# Minibinder variants against a Dermacoccus 8-oxo-dGTP diphosphatase

A loop leucine stood out at the binding site on the target, 8-oxo-dGTP diphosphatase from Dermacoccus, where side chains from the second and third helices of a 65-residue minibinder gathered around it. All structures and binding effects described here came from computation rather than measurement.

Target sequence: MTSATPLETCLVLVTRTSDGADEVLLGRKLRGFGRSRVVAPGGKIDAGESAQEAAARELEEETGLRAQTLAPAGVLDFRFSHDALTQDMRAHVFIASDALGAVQDSDEIAGRWVRQDEIPYVEMWPDARHWMPRALAGTLRRALFVYGADGVTLERFEL

Starting binder: MTPLEKIRAIRKRLKELMEYGDMETFGKELLKIKKEFLETIKGLSPEERKKQIKLFRDQHSKLRF

The two are predicted to dock like this:
């Protein structure tokens, strides 16, 4: 075991139905590496926070939206093959179907509502196409994604 | 150059790659950085090696979050 403790993180899939279309809130990263990638709101869980508390905080910080409920929607484990230099990560996924407010841009992401049948997986991390549909359908429990040492090649996964 | 001086240069290269790196070549460049880092830390005491690995891992974690 190269890392004893994964970096604990959260992700929030904010959903709505608008004019008969089911949508999810996604955004482009505006800072740092991957600024062109499409991501869901989320971030690191701070010391002393639960995953749910971190999800609510990150959602509001990044989008201005306030979740009234956050339903657990799965856990993602990210491992890095043969790589002591990359901390393993865990993401706690939540669904927020009742968020209040209007989406506001932040300096971290520019959010937009995307039809769930038009999610641009080619612009997202390679794992997203495997877990996001299941999370949105309520059938994700736990998934493992193993990346290579290059940090971008998905070598294998277990759903 | 001392091992610590080399490590500072390597971490600067990682920062530049993470801020300005081309998506197509990112993986290859990151692998080169990691290999050079691992070789360089062999010249450090166990205590300093542990410290430098932690700093590298903290910097790398920003790739996704």
């Amino acid at each position: 075991m190269t890392s004893a403790t994964p970096l604990e993180t959260c992700l929030v899939l904010v959903t709505r139905t608008s004019d008969g279309a089911d949508e999810v809130l996604l955004g482009r990263k505006l800072r740092g590496f991957g600024r062109s990638r499409v991501v869901a709101p989320g971030g690191k869980i701070d010391a002393g926070e639960s995953a749910q508390e971190a999800a609510a905080r990150e959602l509001e910080e990044e989008t201005g939206l306030r979740a009234q409920t956050l339903a657990p929607a799965g856990v993602l484990d990210f491992r890095f093959s043969h790589d002591a230099l990359t901390q393993d990560m865990r993401a706690h996924v939540f669904i927020a179907s009742d968020a209040l407010g209007a989406v506001q841009d932040s300096d971290e992401i520019a959010g937009r509502w995307v039809r769930q049948d038009e999610i641009p997986y080619v612009e997202m991390w390679p794992d997203a196409r495997h877990w996001m549909p299941r999370a949105l359908a309520g059938t994700l429990r736990r998934a493992l994604f193993v990346y290579g040492a290059d940090g971008v090649t998905l070598e294998r996964f277990e759903l | 150059m001392t091992p610590l001086e080399k490590i500072r240069a390597i971490r600067k290269r990682l920062k530049e790659l993470m801020e300005y790196g081309d998506m197509e070549t990112f993986g290859k460049e990151l692998l080169k950085i990691k290999k050079e880092f691992l070789e360089t830390i062999k010249g450090l005491s166990p205590e300093e090696r542990k410290k430098q690995i932690k700093l590298f891992r903290d910097q790398h974690s920003k790739l996704r979050f």

Each variant was made from the baseline, the best design up to that point, and compared with it.

## 1. Binder positions 60 and 63

Mutating histidine 60 to threonine and leucine 63 to methionine strengthened the modelled interaction. In helix 3, Thr60 kept histidine's packing against target Thr86 and added a hydrogen bond to the backbone of target Leu85. Met63 stayed against target Phe33 while exchanging Trp125 for Gly151. Either mutation could have contributed, and both entered the baseline.

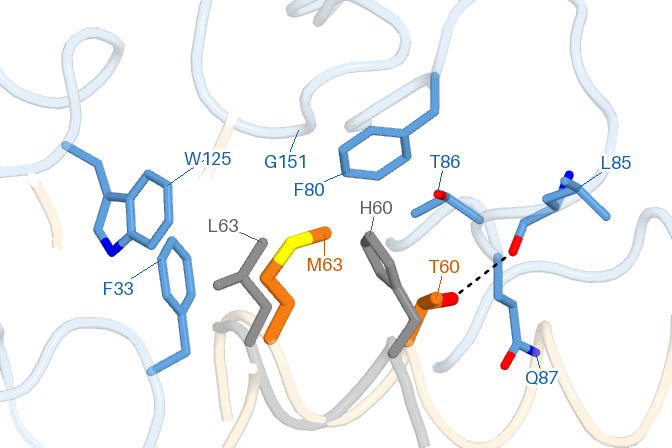
Histidine 60 to threonine and leucine 63 to methionine, with old side chains gray, new ones orange, and target residues including Phe33, Leu85 and Thr86 blue. Dashes in these pictures mark polar contacts in a single prediction; only those that persist from model to model count as bonds in the text.

## 2. Binder positions 21 and 53

Glycine 21 to aspartate with isoleucine 53 to tyrosine was predicted to be neutral. Asp21 gave its loop a contact with target Arg35, and Tyr53 in helix 3 lay against target Leu85 as isoleucine had. Other contacts formed, but binder Thr60 lost its hydrogen bond, perhaps offsetting them. The baseline stood.

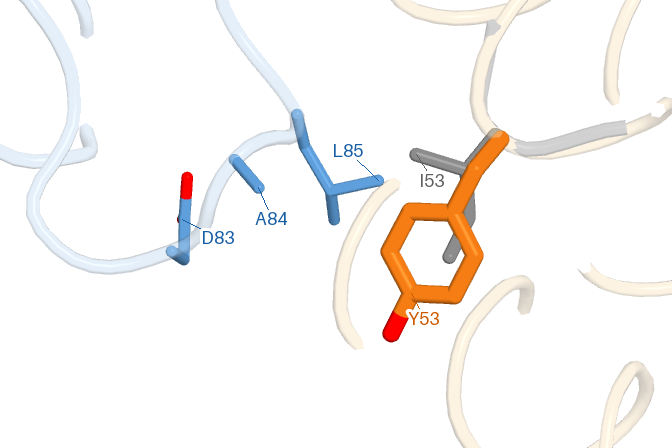
Isoleucine 53 to tyrosine beside target Asp83, Ala84 and Leu85.

## 3. Binder positions 30 and 31

With leucine 30 to isoleucine and leucine 31 to phenylalanine, the modelled interaction became far weaker. Both helix 2 residues still touched target Asp150, and Phe31 retained target Ala149, so the contacts did not explain the loss. A branched isoleucine or bulky ring may have fitted this loop poorly. Neither was kept.

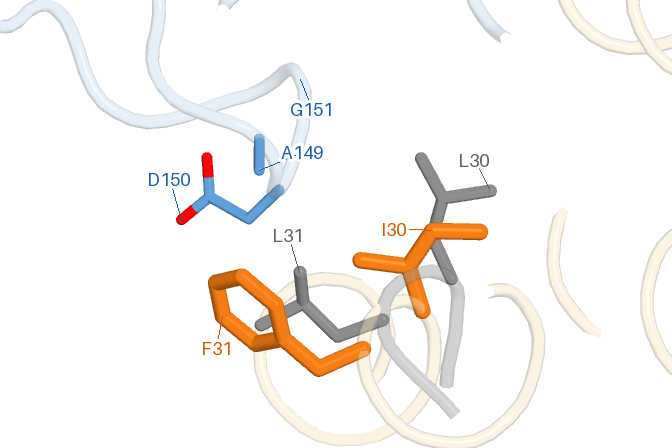
Leucine 30 to isoleucine and leucine 31 to phenylalanine near target Ala149, Asp150 and Gly151.

## 4. Binder position 56

Phenylalanine 56 to isoleucine left predicted binding about the same. Both side chains reached target Leu85 from helix 3, suggesting that this hydrophobic contact did not need a ring. The baseline retained Phe56.

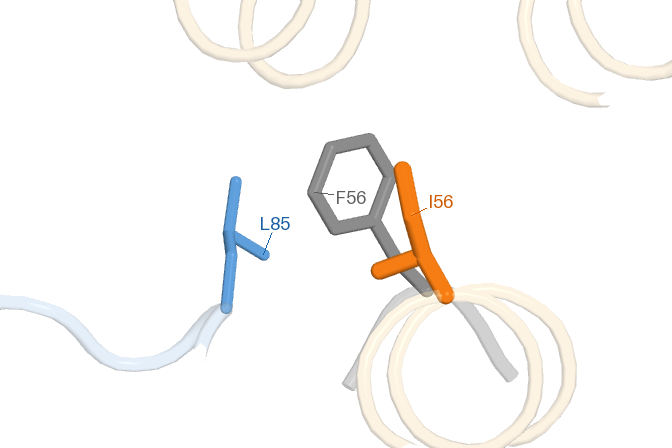
Phenylalanine 56 to isoleucine next to target Leu85.

## 5. Binder positions 20 and 31

Tyrosine 20 to lysine plus leucine 31 to lysine was predicted to be deleterious. Position 20, in helix 1, only grazed target Arg35 with either residue. Lys31 lost target Ala149 and touched Asp150 without forming a salt bridge. That lost packing was the likelier cause, though the mutations were not separated. Both were dropped.

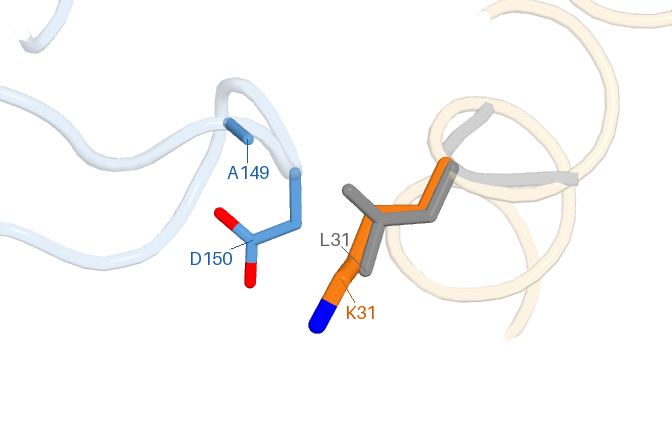
Leucine 31 to lysine by target Ala149 and Asp150.

## 6. Binder positions 26 and 65

Phenylalanine 26 to methionine and phenylalanine 65 to tyrosine together had little predicted effect. Met26 in helix 2 kept target Phe33 and traded Val152 for Gly34. The terminal Tyr65 kept target Thr9 and Gly43 but lost Leu11 and Met89. The lost contacts appeared dispensable or compensated, and the baseline was unchanged.

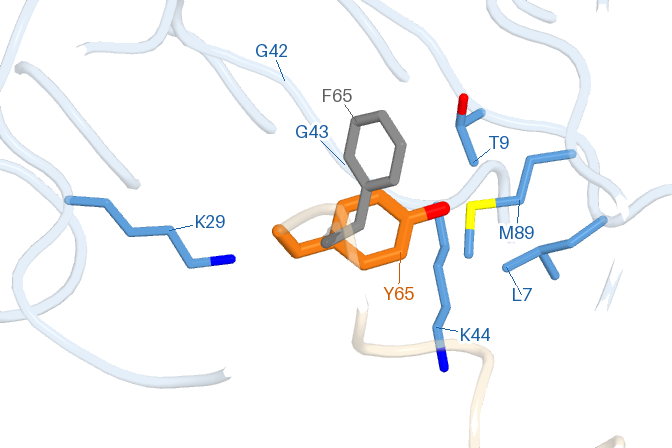
Phenylalanine 65 to tyrosine among target Thr9, Gly43 and Met89.

## 7. Binder positions 30 and 31

Leucine 30 to methionine with leucine 31 to glutamate weakened the modelled interaction. Both still met target Asp150, but Glu31 lost target Ala149, and binder Met23 lost target Phe33. Placing a carboxylate beside an aspartate may also have been unfavorable. The pair was discarded.

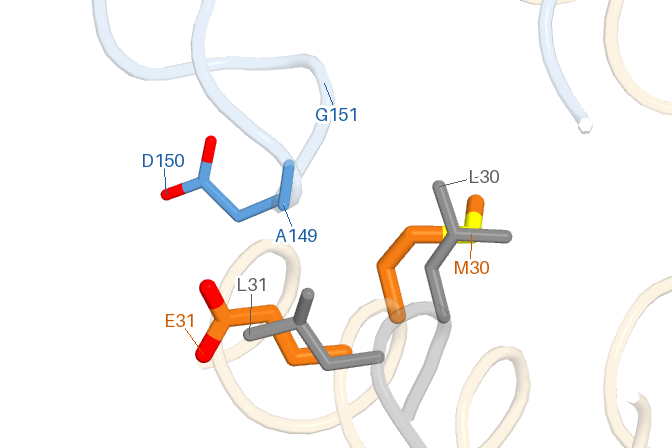
Leucine 30 to methionine and leucine 31 to glutamate facing target Ala149 and Asp150.

## 8. Binder position 31

Leucine 31 to alanine, on its own, was predicted to be deleterious. The short side chain touched target Asp150 but no longer reached Ala149, and a new contact between binder Met23 and target Trp125 did not make up the difference. This isolated a contribution from Leu31, probably its nonpolar packing, and it stayed in the baseline.

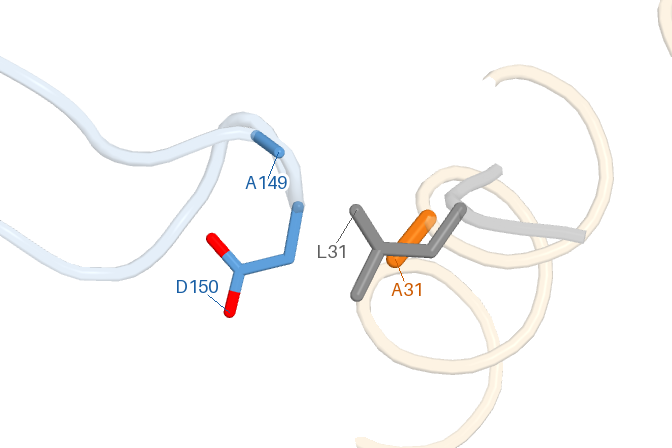
Leucine 31 to alanine opposite target Ala149 and Asp150.

## 9. Binder position 60

For threonine 60 to tyrosine, the prediction was neutral. Tyr60 kept the packing on target Thr86 but lacked the hydrogen bond to the target Leu85 backbone, while contacts elsewhere came and went. That bond was therefore apparently not essential. Thr60 was retained.

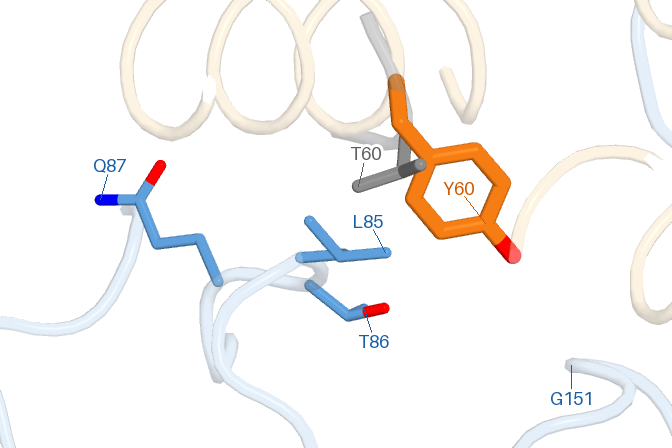
Threonine 60 to tyrosine alongside target Leu85, Thr86 and Gln87.

## 10. Binder position 63

Reverting methionine 63 to leucine made no appreciable difference to the modelled interaction. Leu63 held target Phe33 and Gly151 and added Phe80, so either hydrophobic residue seemed to suit this aromatic patch. The result pointed to the replacement of His60 as the main source of the first variant's gain. Met63 remained.

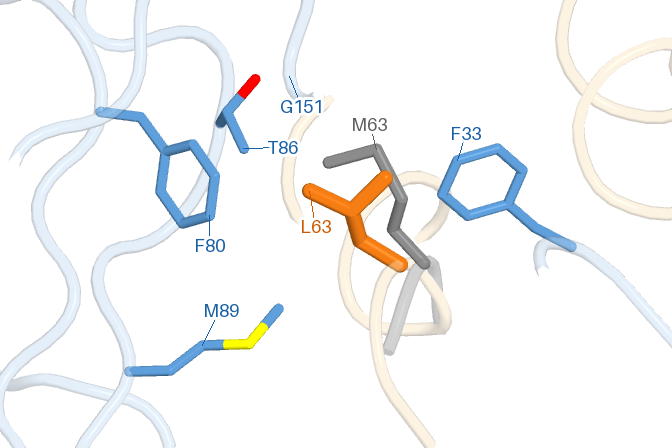
Methionine 63 to leucine near target Phe33, Phe80 and Gly151.

## 11. Binder position 30

Leucine 30 to tyrosine was predicted to be beneficial. Tyr30 preserved the packing against target Asp150 and added a hydrogen bond to target Thr86, linking two loops of the site. Binder Lys34 gave up its own bond to that threonine, and binder Thr60 lost its bond to target Leu85. A ring that packed while presenting a hydroxyl plausibly outweighed those losses. Tyr30 joined the baseline.

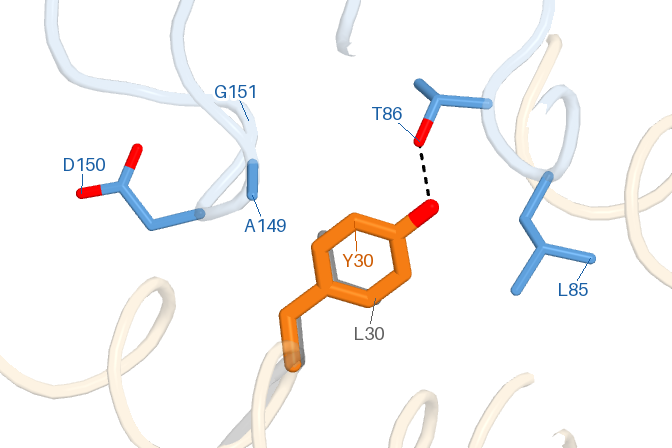
Leucine 30 to tyrosine with target Thr86 and Asp150.

## 12. Binder positions 31 and 60

Combining leucine 31 to isoleucine with threonine 60 to glycine gave a weaker modelled interaction. Ile31 still touched target Ala149 and Asp150. Gly60 had no stable contact, whereas Thr60 in this baseline packed against target Thr86 and bonded to the Gln87 backbone. Those losses, glycine's tendency to loosen helices, or isoleucine's different shape could have been responsible. Neither mutation was adopted.

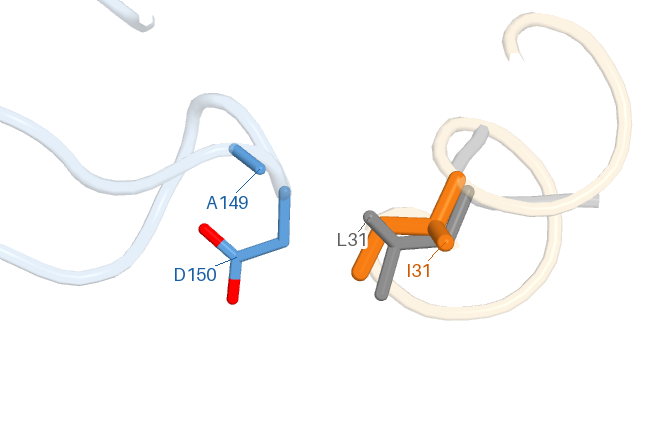
Leucine 31 to isoleucine beside target Ala149 and Asp150.

## 13. Binder position 18

Methionine 18 to isoleucine was neutral in the prediction. This helix 1 residue kept its backbone-to-backbone hydrogen bond with target Phe33, which did not require a particular side chain. Added packing on the same phenylalanine brought no evident advantage, and Met18 stayed.

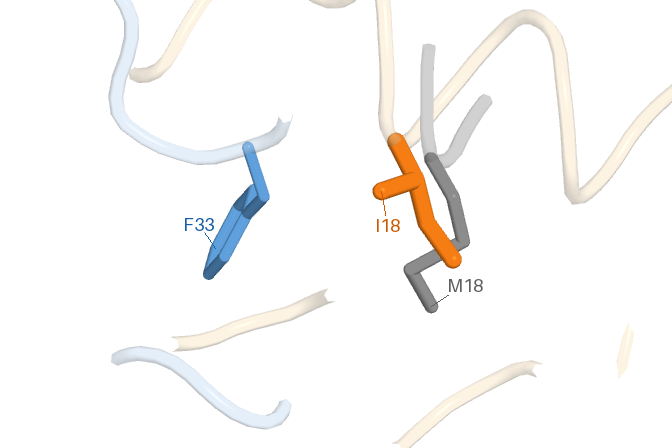
Methionine 18 to isoleucine against target Phe33.

## 14. Binder positions 23 and 34

Methionine 23 to leucine together with lysine 34 to leucine was predicted to be strongly deleterious. The loop residue Leu23 kept target Arg37 and gained Val152 but lost Phe33 and Gly34. In helix 2, Leu34 still touched target Leu85 but could form neither lysine's salt bridge with Asp83 nor its hydrogen bond to the Ala149 backbone. Binder Tyr30 and Arg57 also lost hydrogen bonds. Removing the lysine's charged tip probably mattered most, although it was not tested alone. The baseline was kept.

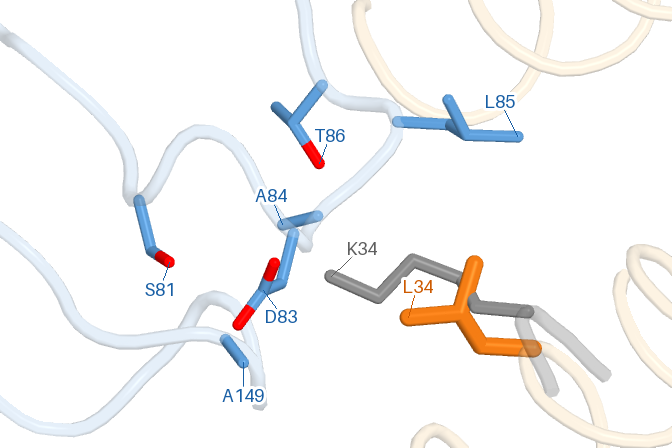
Lysine 34 to leucine amid target Asp83, Leu85, Thr86 and Ala149.

## 15. Binder positions 18 and 50

Methionine 18 to isoleucine, now with lysine 50 to alanine, left the modelled interaction essentially unchanged. The backbone bond to target Phe33 persisted, and position 50 in helix 3 made no lasting target contact with either residue. Neither mutation was carried forward.

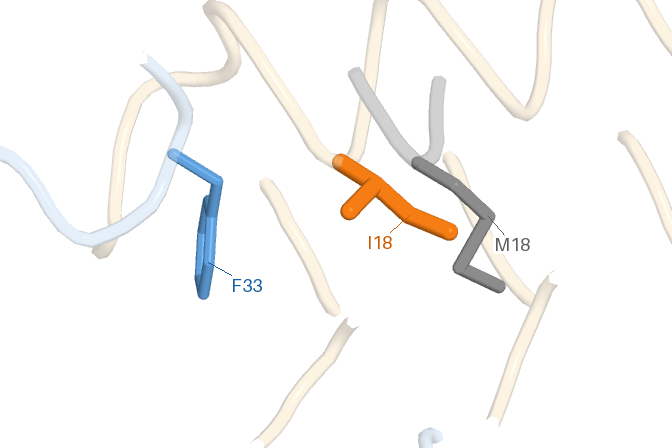
Methionine 18 to isoleucine next to target Phe33.

## 16. Binder position 64

Arginine 64 to methionine was predicted to be neutral. Near the binder's C-terminus, Arg64 had formed a salt bridge with target Asp127 and packed against Phe78, Met89 and Trp125. Met64 kept only Met89 of these, instead meeting target Leu7, Phe80 and Gln87 and hydrogen-bonding through its backbone to Lys44. This rearrangement may have compensated for the lost salt bridge. Arg64 stayed in the baseline.

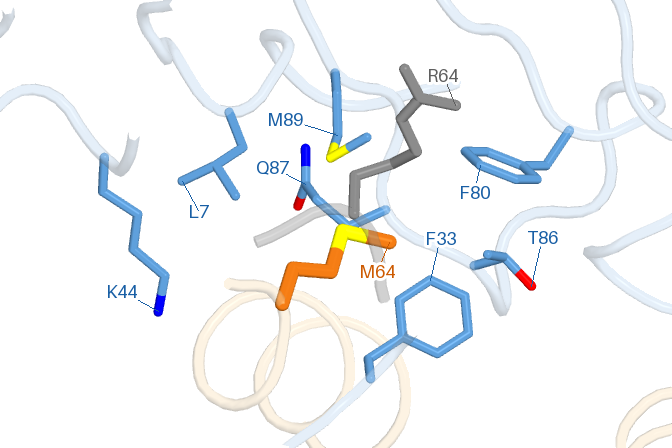
Arginine 64 to methionine, with the old binder laid onto the new pose, near target Leu7, Lys44, Phe80, Gln87 and Met89.

## 17. Binder position 20

Tyrosine 20 to phenylalanine scarcely altered predicted binding. Either ring only brushed target Arg35, so the hydroxyl appeared to contribute little. The baseline kept Tyr20.

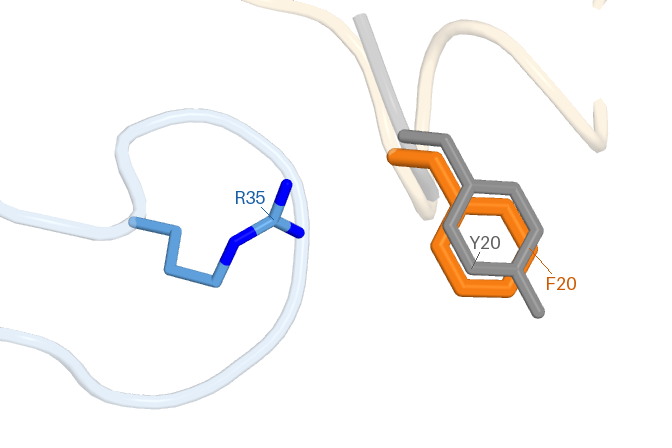
Tyrosine 20 to phenylalanine near target Arg35.

## The resulting design and what the predictions favored

Variant 11 was the best overall, carrying leucine 30 to tyrosine, histidine 60 to threonine and leucine 63 to methionine. Its modelled interaction was far stronger than that of the starting binder, and its interface was predicted with confidence.

Final binder: MTPLEKIRAIRKRLKELMEYGDMETFGKEYLKIKKEFLETIKGLSPEERKKQIKLFRDQTSKMRF

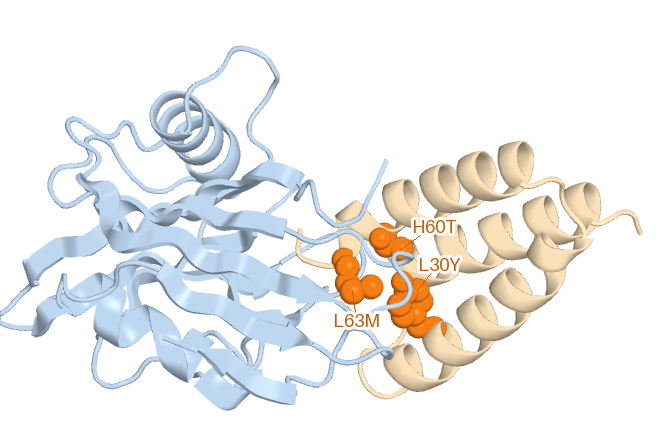
The whole final complex, with the target pale blue, the binder pale orange and side chains that differ from the start as orange spheres.

The predictions favored a binder that gripped the target loops around Leu85 and Asp150 from helix 2. This called for tyrosine at binder position 30 to pack on target Asp150 and bond to Thr86, leucine at 31 to cover target Ala149, and probably lysine at 34 to engage target Asp83. Binder Phe37, Leu38, Ile53 and Phe56 supplied a hydrophobic surround for target Leu85, while binder Met23, Phe26 and a methionine or leucine at 63 covered target Phe33. Threonine suited binder position 60, where tyrosine was also tolerated, and positions 18, 20, 56 and 64 each accepted a substitute.

The predictions argued most directly against shortening binder Leu31, and every variant that replaced it fared worse, whether the new residue was small, charged, aromatic or an isomer. On the less certain evidence of paired mutations, they also disfavored glycine at binder position 60 and the loss of the charged side chain at 34.